Biochemist: A glutamate stands out among the largely nonpolar residues at this site on our target, a Nudix hydrolase domain-containing protein.

The target sequence is MPTEPLRCAGALIVDDDGRIFIQRRSPDRRLFPNTWDIVGGHLEAGEGLEDALRREVEEETGWTVSVVLGTVGEYTYTGDDGIERVETDFLVRVDGDLGRPRLEPGKHTEWRWITESEASVLDEHRDLNNGLIRRIADDGFAALHLLGL

The starting 64-residue minibinder is MTEEEKEKEFERLLDEIEKLHEEPGLSEKKFKYIIRFVELQYKFLPFDPYKKIAELIKKNLKSK

A model of the two together, with the target as the first chain:
Amino acid sequence: MPTEPLRCAGALIVDDDGRIFIQRRSPDRRLFPNTWDIVGGHLEAGEGLEDALRREVEEETGWTVSVVLGTVGEYTYTGDDGIERVETDFLVRVDGDLGRPRLEPGKHTEWRWITESEASVLDEHRDLNNGLIRRIADDGFAALHLLGL
Amino acid sequence: MTEEEKEKEFERLLDEIEKLHEEPGLSEKKFKYIIRFVELQYKFLPFDPYKKIAELIKKNLKSK
Repeated sequence: MPTEPLRCAGALIVDDDGRIFIQRRSPDRRLFPNTWDIVGGHLEAGEGLEDALRREVEEETGWTVSVVLGTVGEYTYTGDDGIERVETDFLVRVDGDLGRPRLEPGKHTEWRWITESEASVLDEHRDLNNGLIRRIADDGFAALHLLGL
Repeated sequence: MTEEEKEKEFERLLDEIEKLHEEPGLSEKKFKYIIRFVELQYKFLPFDPYKKIAELIKKNLKSK
């Protein structure tokens, strides 16, 4: 019996200058250690996408989603554990001090706001994530352009 | 009700984008991207956020 894919929600958090928030996974993480990532994670049992999105943003940054600006895309990938995932990623604004995220202890070690011209930082571990995080970011910047943001 | 309003707004937006594609103004590549993006919003967003996004797309396409 094939294993059903895990469901994930992700947040491309954007500031007023069109920058996107990224965070560095701890070297101690089992999946994709020491790579740049967006905010997000697995849905819990019975959880909807928007509830998961809001929960993950609060847990990983201490911020609260103030508005969902749009859906960036839906992506399928296989994690290092061999399990297929379907991720829906959203472009969002948040409430909170954007200079002072509260990163989850032991899970993320640093953070950055990047412009589109800085997105090449996401290619650092392209072999590990099959270029997925860079594609997600590129789609996010394209969505910002379409929305005139 | 709200779902019916969302479907009607979706159809209006697609019609407007199609008209822009018929005129010199959208490349085939950009047209396909915009249609896919609109379909994603319709699939995943409730009416109020969807309506706001539809208005932003219309404004940005017309002003530029």

How do they meet?

Structural biologist: All structures and effects here come from computation, not from experiment. The binder's second helix lies across a target strand and helix, with its Lys43 forming a salt bridge to that glutamate, Glu74. Its third helix reaches target Leu146 and Leu147. Each round edits the working design, the best binder so far.

Biochemist: What does p.Phe37Leu + p.Leu40Asn do?

Structural biologist: It is predicted to impair binding severely. In the binder's second helix, Phe37 covers target Ala143, Leu146 and Leu147, while Leu40 rests against target Gly73. The variant has no reliable placement, perhaps because both edits remove nonpolar surface.

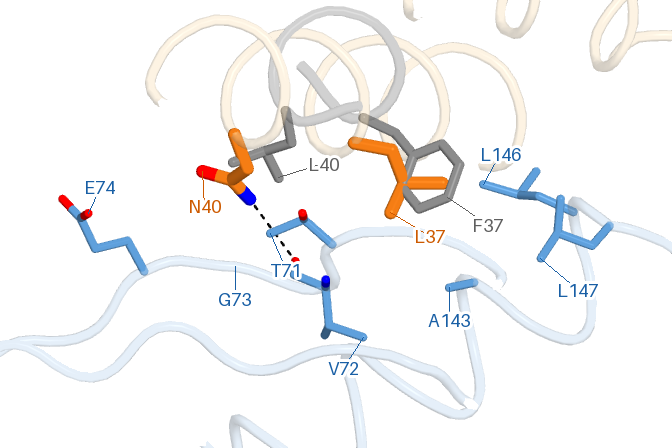
The p.Phe37Leu + p.Leu40Asn edits, with old side chains gray, new ones orange, and target residues including Gly73 and Leu146 blue. The close-ups each come from a single predicted structure, whose polar contacts are dashed; the text follows the consensus of the predictions, so the two can differ.

Biochemist: And p.Leu40Tyr + p.Leu45Ile?

Structural biologist: That gives a far poorer predicted binder, with no dependable pose. Leu45, in a binder loop, originally meets target Phe90. A bulky ring at 40 or altered branching at 45 could spoil the fit.

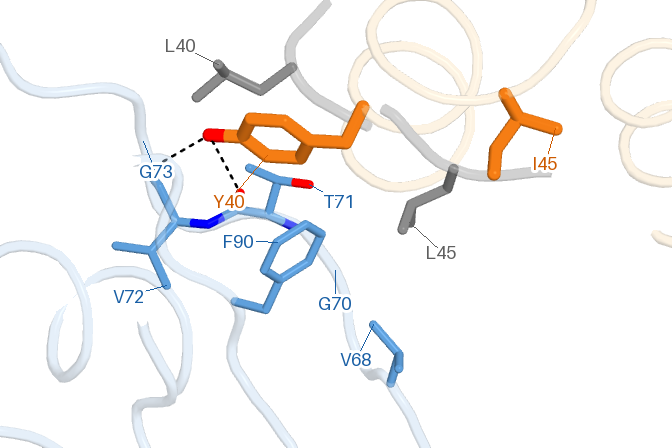
The p.Leu40Tyr + p.Leu45Ile edits beside target Gly73 and Phe90.

Biochemist: What about p.Leu40Ala + p.Asn60Met?

Structural biologist: It is predicted to bind much worse, and its contacts are uncertain. Alanine has less reach toward target Gly73, and methionine cannot reproduce the hydrogen bonds from Asn60, in the binder's third helix, to the backbone of target His145 and Leu146.

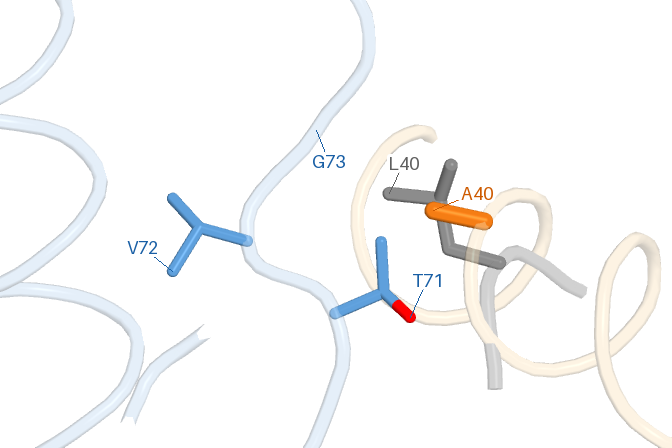
The p.Leu40Ala edit near target Thr71, Val72 and Gly73.

Biochemist: How does p.Tyr33Ile + p.Phe37Leu fare?

Structural biologist: Predicted binding is far worse. Tyr33, in the binder's second helix, touches target Ala142 and Leu146 and hydrogen-bonds to the Ala143 backbone. Losing its hydroxyl and both rings may explain why the variant finds no convincing position.

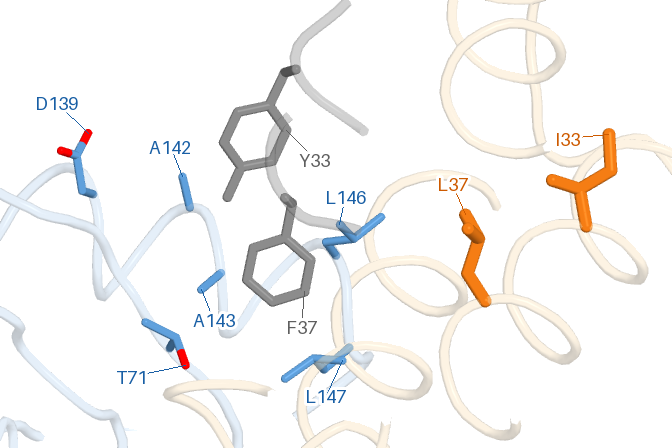
The p.Tyr33Ile + p.Phe37Leu edits overlaid on the earlier pose, near target Ala143 and Leu146.

Biochemist: And p.Phe44Tyr + p.Lys64Tyr?

Structural biologist: This is predicted to improve binding, and both edits enter the working design. In the second helix, Tyr44 keeps phenylalanine's contacts with target Leu49, Thr71 and Thr88 and adds hydrogen bonds to Glu74 and Thr88, so a hydroxyl seems to suit this partly polar spot. The binder's terminal residue, previously without a steady partner, now meets target His145 and Leu146. Either edit could contribute.

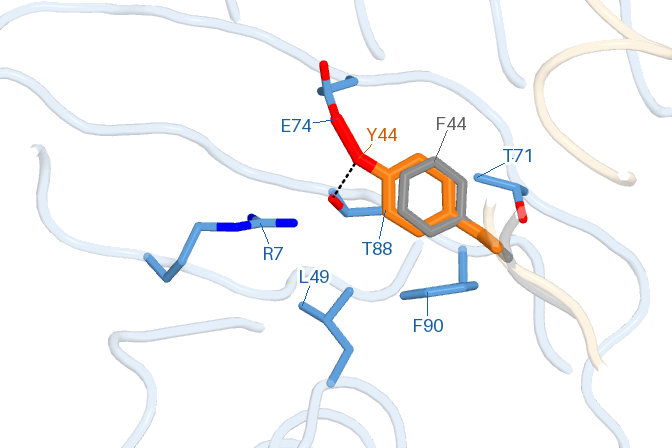
The p.Phe44Tyr edit among target Leu49, Glu74 and Thr88.

Biochemist: What comes of p.Phe37Glu + p.Tyr44Val?

Structural biologist: A much poorer predicted binder, which cannot be placed reliably. Glutamate would bring charge against the target's leucines, and valine lacks both the ring and the hydroxyl of binder Tyr44.

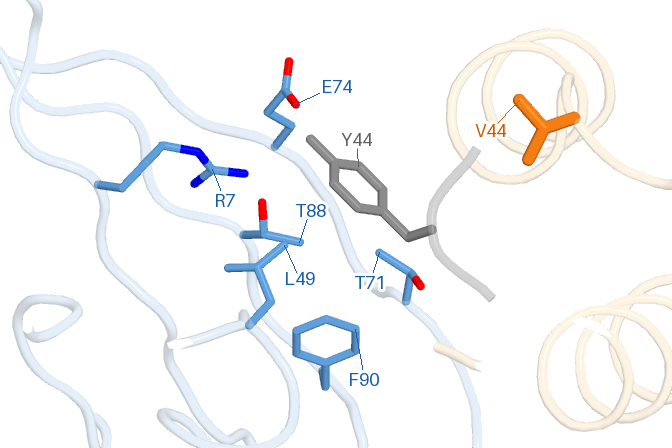
The p.Tyr44Val edit overlaid on the earlier pose, near target Glu74 and Thr88.

Biochemist: What about p.Ile53Ala + p.Leu56Arg?

Structural biologist: It is predicted to bind better, so both third-helix edits stay. Ile53 lay against target Leu69, whereas Ala53 only grazes target Leu147. Arg56 retains leucine's contact with Leu147, plausibly through its long hydrocarbon stem. These contacts don't explain the gain.

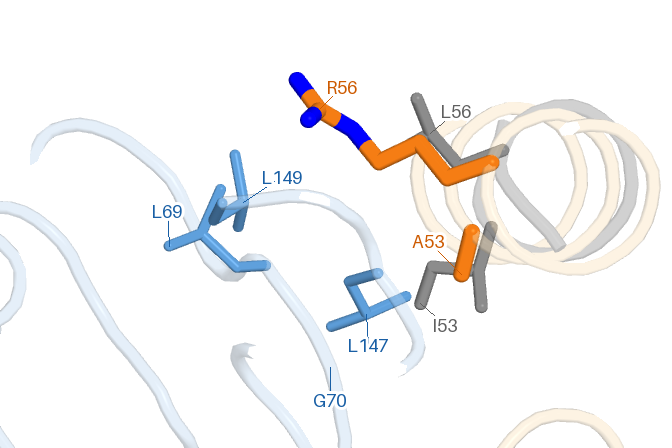
The p.Ile53Ala + p.Leu56Arg edits beside target Leu69, Leu147 and Leu149.

Biochemist: And p.His21Lys + p.Asn60Lys?

Structural biologist: The pair is predicted to improve binding and is carried forward. Position 21, in the binder's first helix, has no lasting target contact either way. Asn60 by now rests against target Leu146, and the longer lysine reaches His145 too. However, binder Ile57 loses Leu146 and binder Tyr64 loses both, so the source of the gain is unclear.

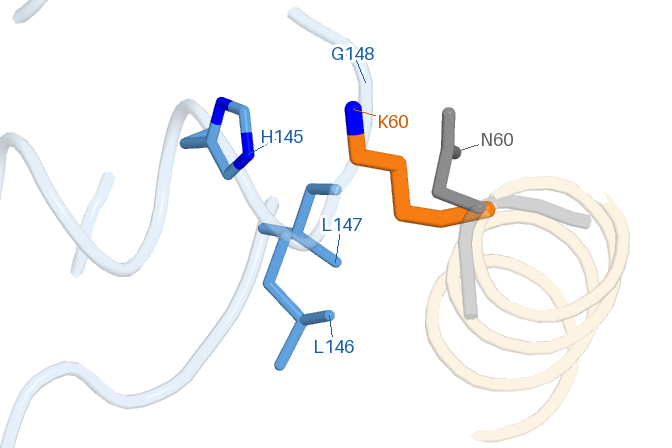
The p.Asn60Lys edit beside target His145 and Leu146.

Biochemist: How about p.Leu40Ser + p.Lys60Tyr?

Structural biologist: That is predicted to impair binding greatly, leaving no trustworthy pose. Small, polar serine may fail to cover target Thr71 and Gly73 as leucine does, and tyrosine may fit against His145 and Leu146 less readily than flexible lysine.

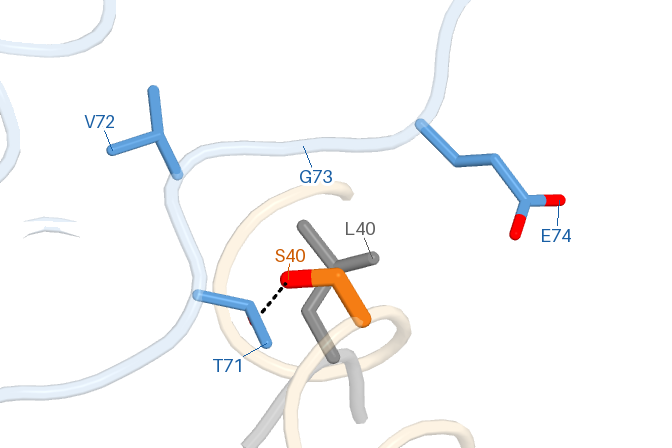
The p.Leu40Ser edit near target Thr71 and Gly73.

Biochemist: And p.Leu40Gln + p.Pro49Asp?

Structural biologist: It is predicted to bind worse. Gln40 only brushes target Thr71, Gly73 and Glu74. In the binder's third helix, Pro49 skimmed target Val68, while Asp49 sits near target Glu50 and probably repels it. Binder Tyr44 also loses its hydrogen bond to target Thr88.

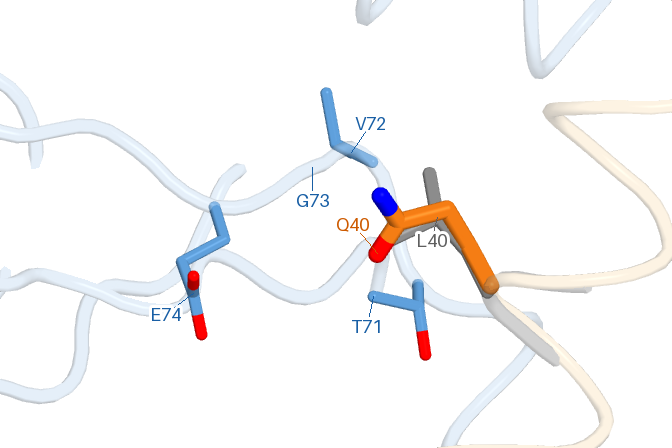
The p.Leu40Gln edit beside target Thr71, Gly73 and Glu74.

Biochemist: What does p.Arg12Lys + p.Lys19Arg do?

Structural biologist: Predicted binding is essentially unchanged, and the working design stands. Both first-helix edits preserve charge, and neither position steadily touches the target before or after.

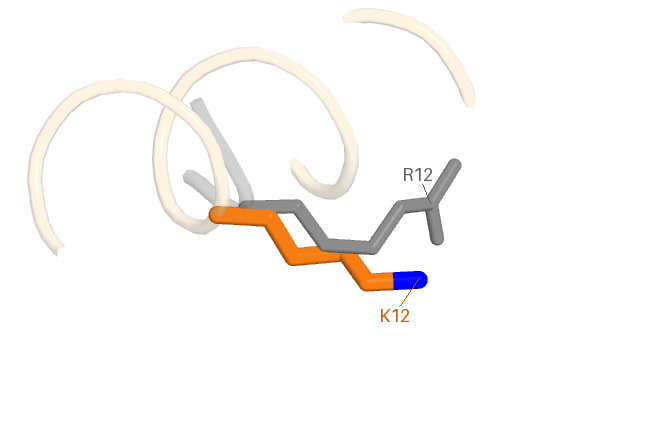
The p.Arg12Lys edit, with no target residue close enough to draw.

Biochemist: And p.Tyr44Asn + p.Lys60Asn?

Structural biologist: This is a far poorer predicted binder, without a settled pose. Asparagine is probably too short to replace Tyr44, which now spans target Leu49, Thr71, Thr88 and Phe90. Earlier designs accommodated Asn60, so suspicion falls mainly on 44, though this round doesn't isolate it.

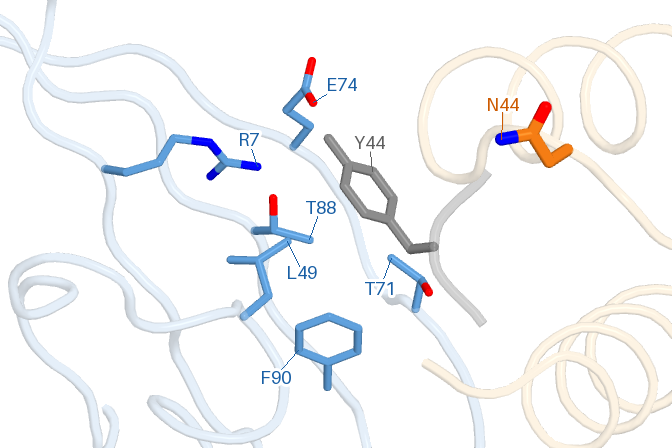
The p.Tyr44Asn edit overlaid on the earlier pose, near target Thr88 and Phe90.

Biochemist: What about p.Tyr33Ile + p.Leu40Ser?

Structural biologist: It is predicted to bind much worse, and its placement is doubtful. Isoleucine cannot make tyrosine's hydrogen bond to target Ala143, and serine offers the target strand little nonpolar surface.

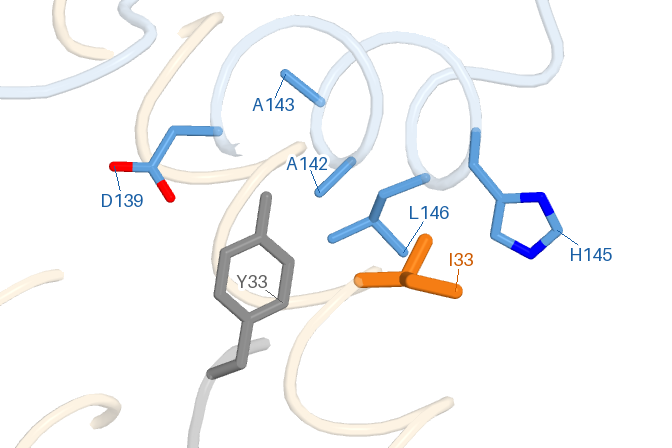
The p.Tyr33Ile edit overlaid on the earlier pose, near target Ala143 and Leu146.

Biochemist: And p.Phe37Leu + p.Tyr44Leu?

Structural biologist: Together they are predicted to impair binding sharply, with no clear pose. Leucine is hydrophobic, so greasiness alone seems insufficient. The target patches around Leu146 and Thr88 may need the rings' shape or tyrosine's hydroxyl.

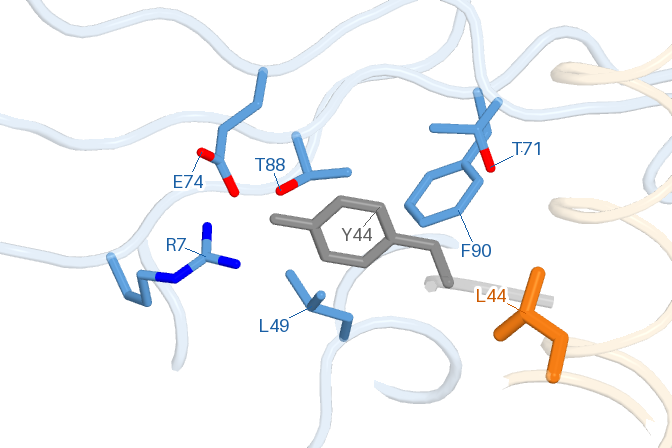
The p.Tyr44Leu edit overlaid on the earlier pose, near target Leu49 and Thr88.

Biochemist: How does p.Ile34Trp + p.Leu40Gln fare?

Structural biologist: Predicted binding is far worse, and the new contacts are unresolved. Ile34, in the binder's second helix, touches target Leu146, where tryptophan may be too large. Glutamine again puts a polar group over the target strand.

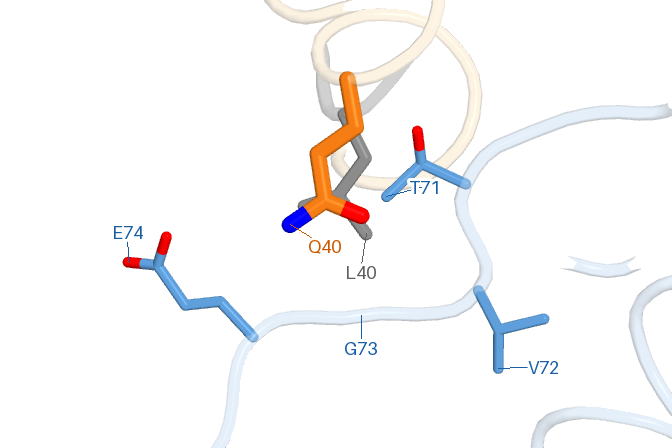
The p.Leu40Gln edit near target Thr71, Val72 and Gly73.

Biochemist: And p.Leu45Gly + p.Ala53Arg?

Structural biologist: It is a much poorer predicted binder. Gly45 trades leucine's contacts with target Gly70 and Phe90 for a backbone hydrogen bond to Thr71. Arg53 bonds to the backbone of target Leu69, which alanine only grazed, and binder Tyr33 gains hydrogen bonds too. But binder Tyr44 loses target Phe90 and its bond to Thr88. The added bonds apparently cannot repay the lost packing.

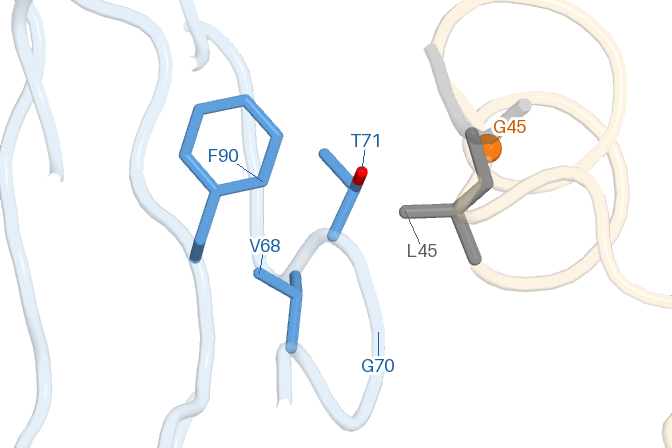
The p.Leu45Gly edit beside target Gly70, Thr71 and Phe90.

Biochemist: What comes of p.Tyr44Phe + p.Ala53Arg?

Structural biologist: It is predicted to bind far worse, with no credible placement. Phenylalanine lacks the hydroxyl that bonds to target Glu74 and Thr88. Yet the starting binder docked with Phe44, so crowding by Arg53 near target Leu69 may also matter.

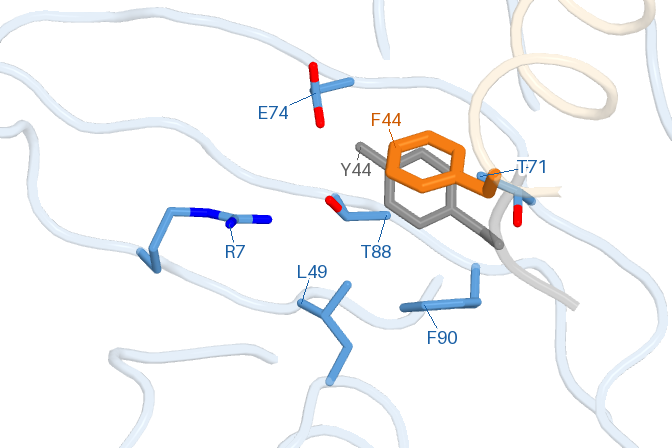
The p.Tyr44Phe edit near target Glu74 and Thr88.

Biochemist: And p.Tyr44Ser + p.Leu45Met?

Structural biologist: That is predicted to impair binding heavily, and no reliable pose emerges. Both original side chains touch target Phe90. Serine has a hydroxyl but lacks tyrosine's reach, and flexible methionine may sit less snugly than leucine.

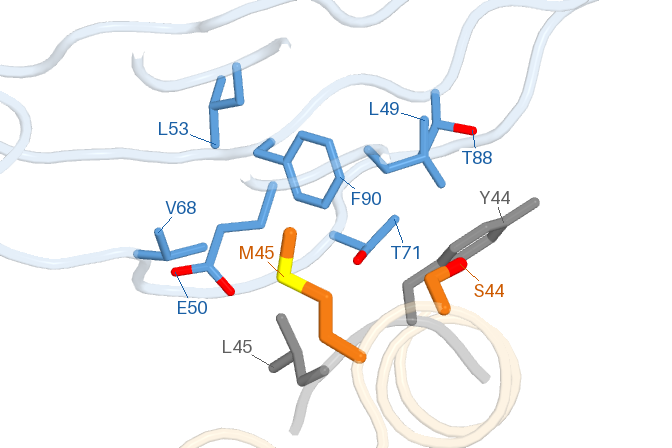
The p.Tyr44Ser + p.Leu45Met edits among target Leu49, Thr88 and Phe90.

Biochemist: Which design is best overall?

Structural biologist: The one carrying p.His21Lys + p.Phe44Tyr + p.Ile53Ala + p.Leu56Arg + p.Asn60Lys + p.Lys64Tyr. It is predicted to bind far better than the start, with a confidently modelled interface.

Its sequence is MTEEEKEKEFERLLDEIEKLKEEPGLSEKKFKYIIRFVELQYKYLPFDPYKKAAERIKKKLKSY

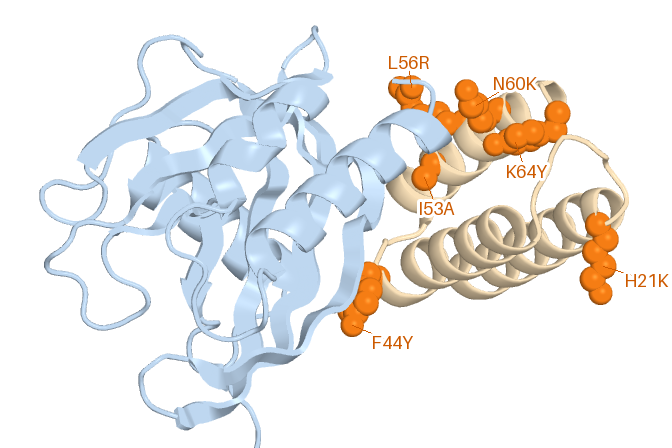
The final complex, with the target pale blue, the binder pale orange, and side chains that differ from the start as orange spheres.

Biochemist: So what does this target want from a binder?

Structural biologist: The predictions favor an interface carried by the binder's second helix. Aromatic Tyr33 and Phe37, with aliphatic Ile34, cover the target helix around Leu146. Along the target strand, binder Leu40 supplies nonpolar contact, Gln41 hydrogen-bonds to the Thr71 backbone, and Lys43 pairs with Glu74. Binder Tyr44 offers a ring for packing and a hydroxyl for target Glu74 and Thr88, while neighbouring Leu45 covers target Phe90. From the third helix, Ile57 and the long side chains of Arg56 and Lys60 meet the target stretch from His145 to Leu149.

The predictions argue against removing the binder's rings at 33, 37 and 44, replacing its leucines at 40 and 45, adding bulk at 34 or 53, or placing an acid near target Glu50. Because the edits all come in pairs, each single-position preference remains an inference.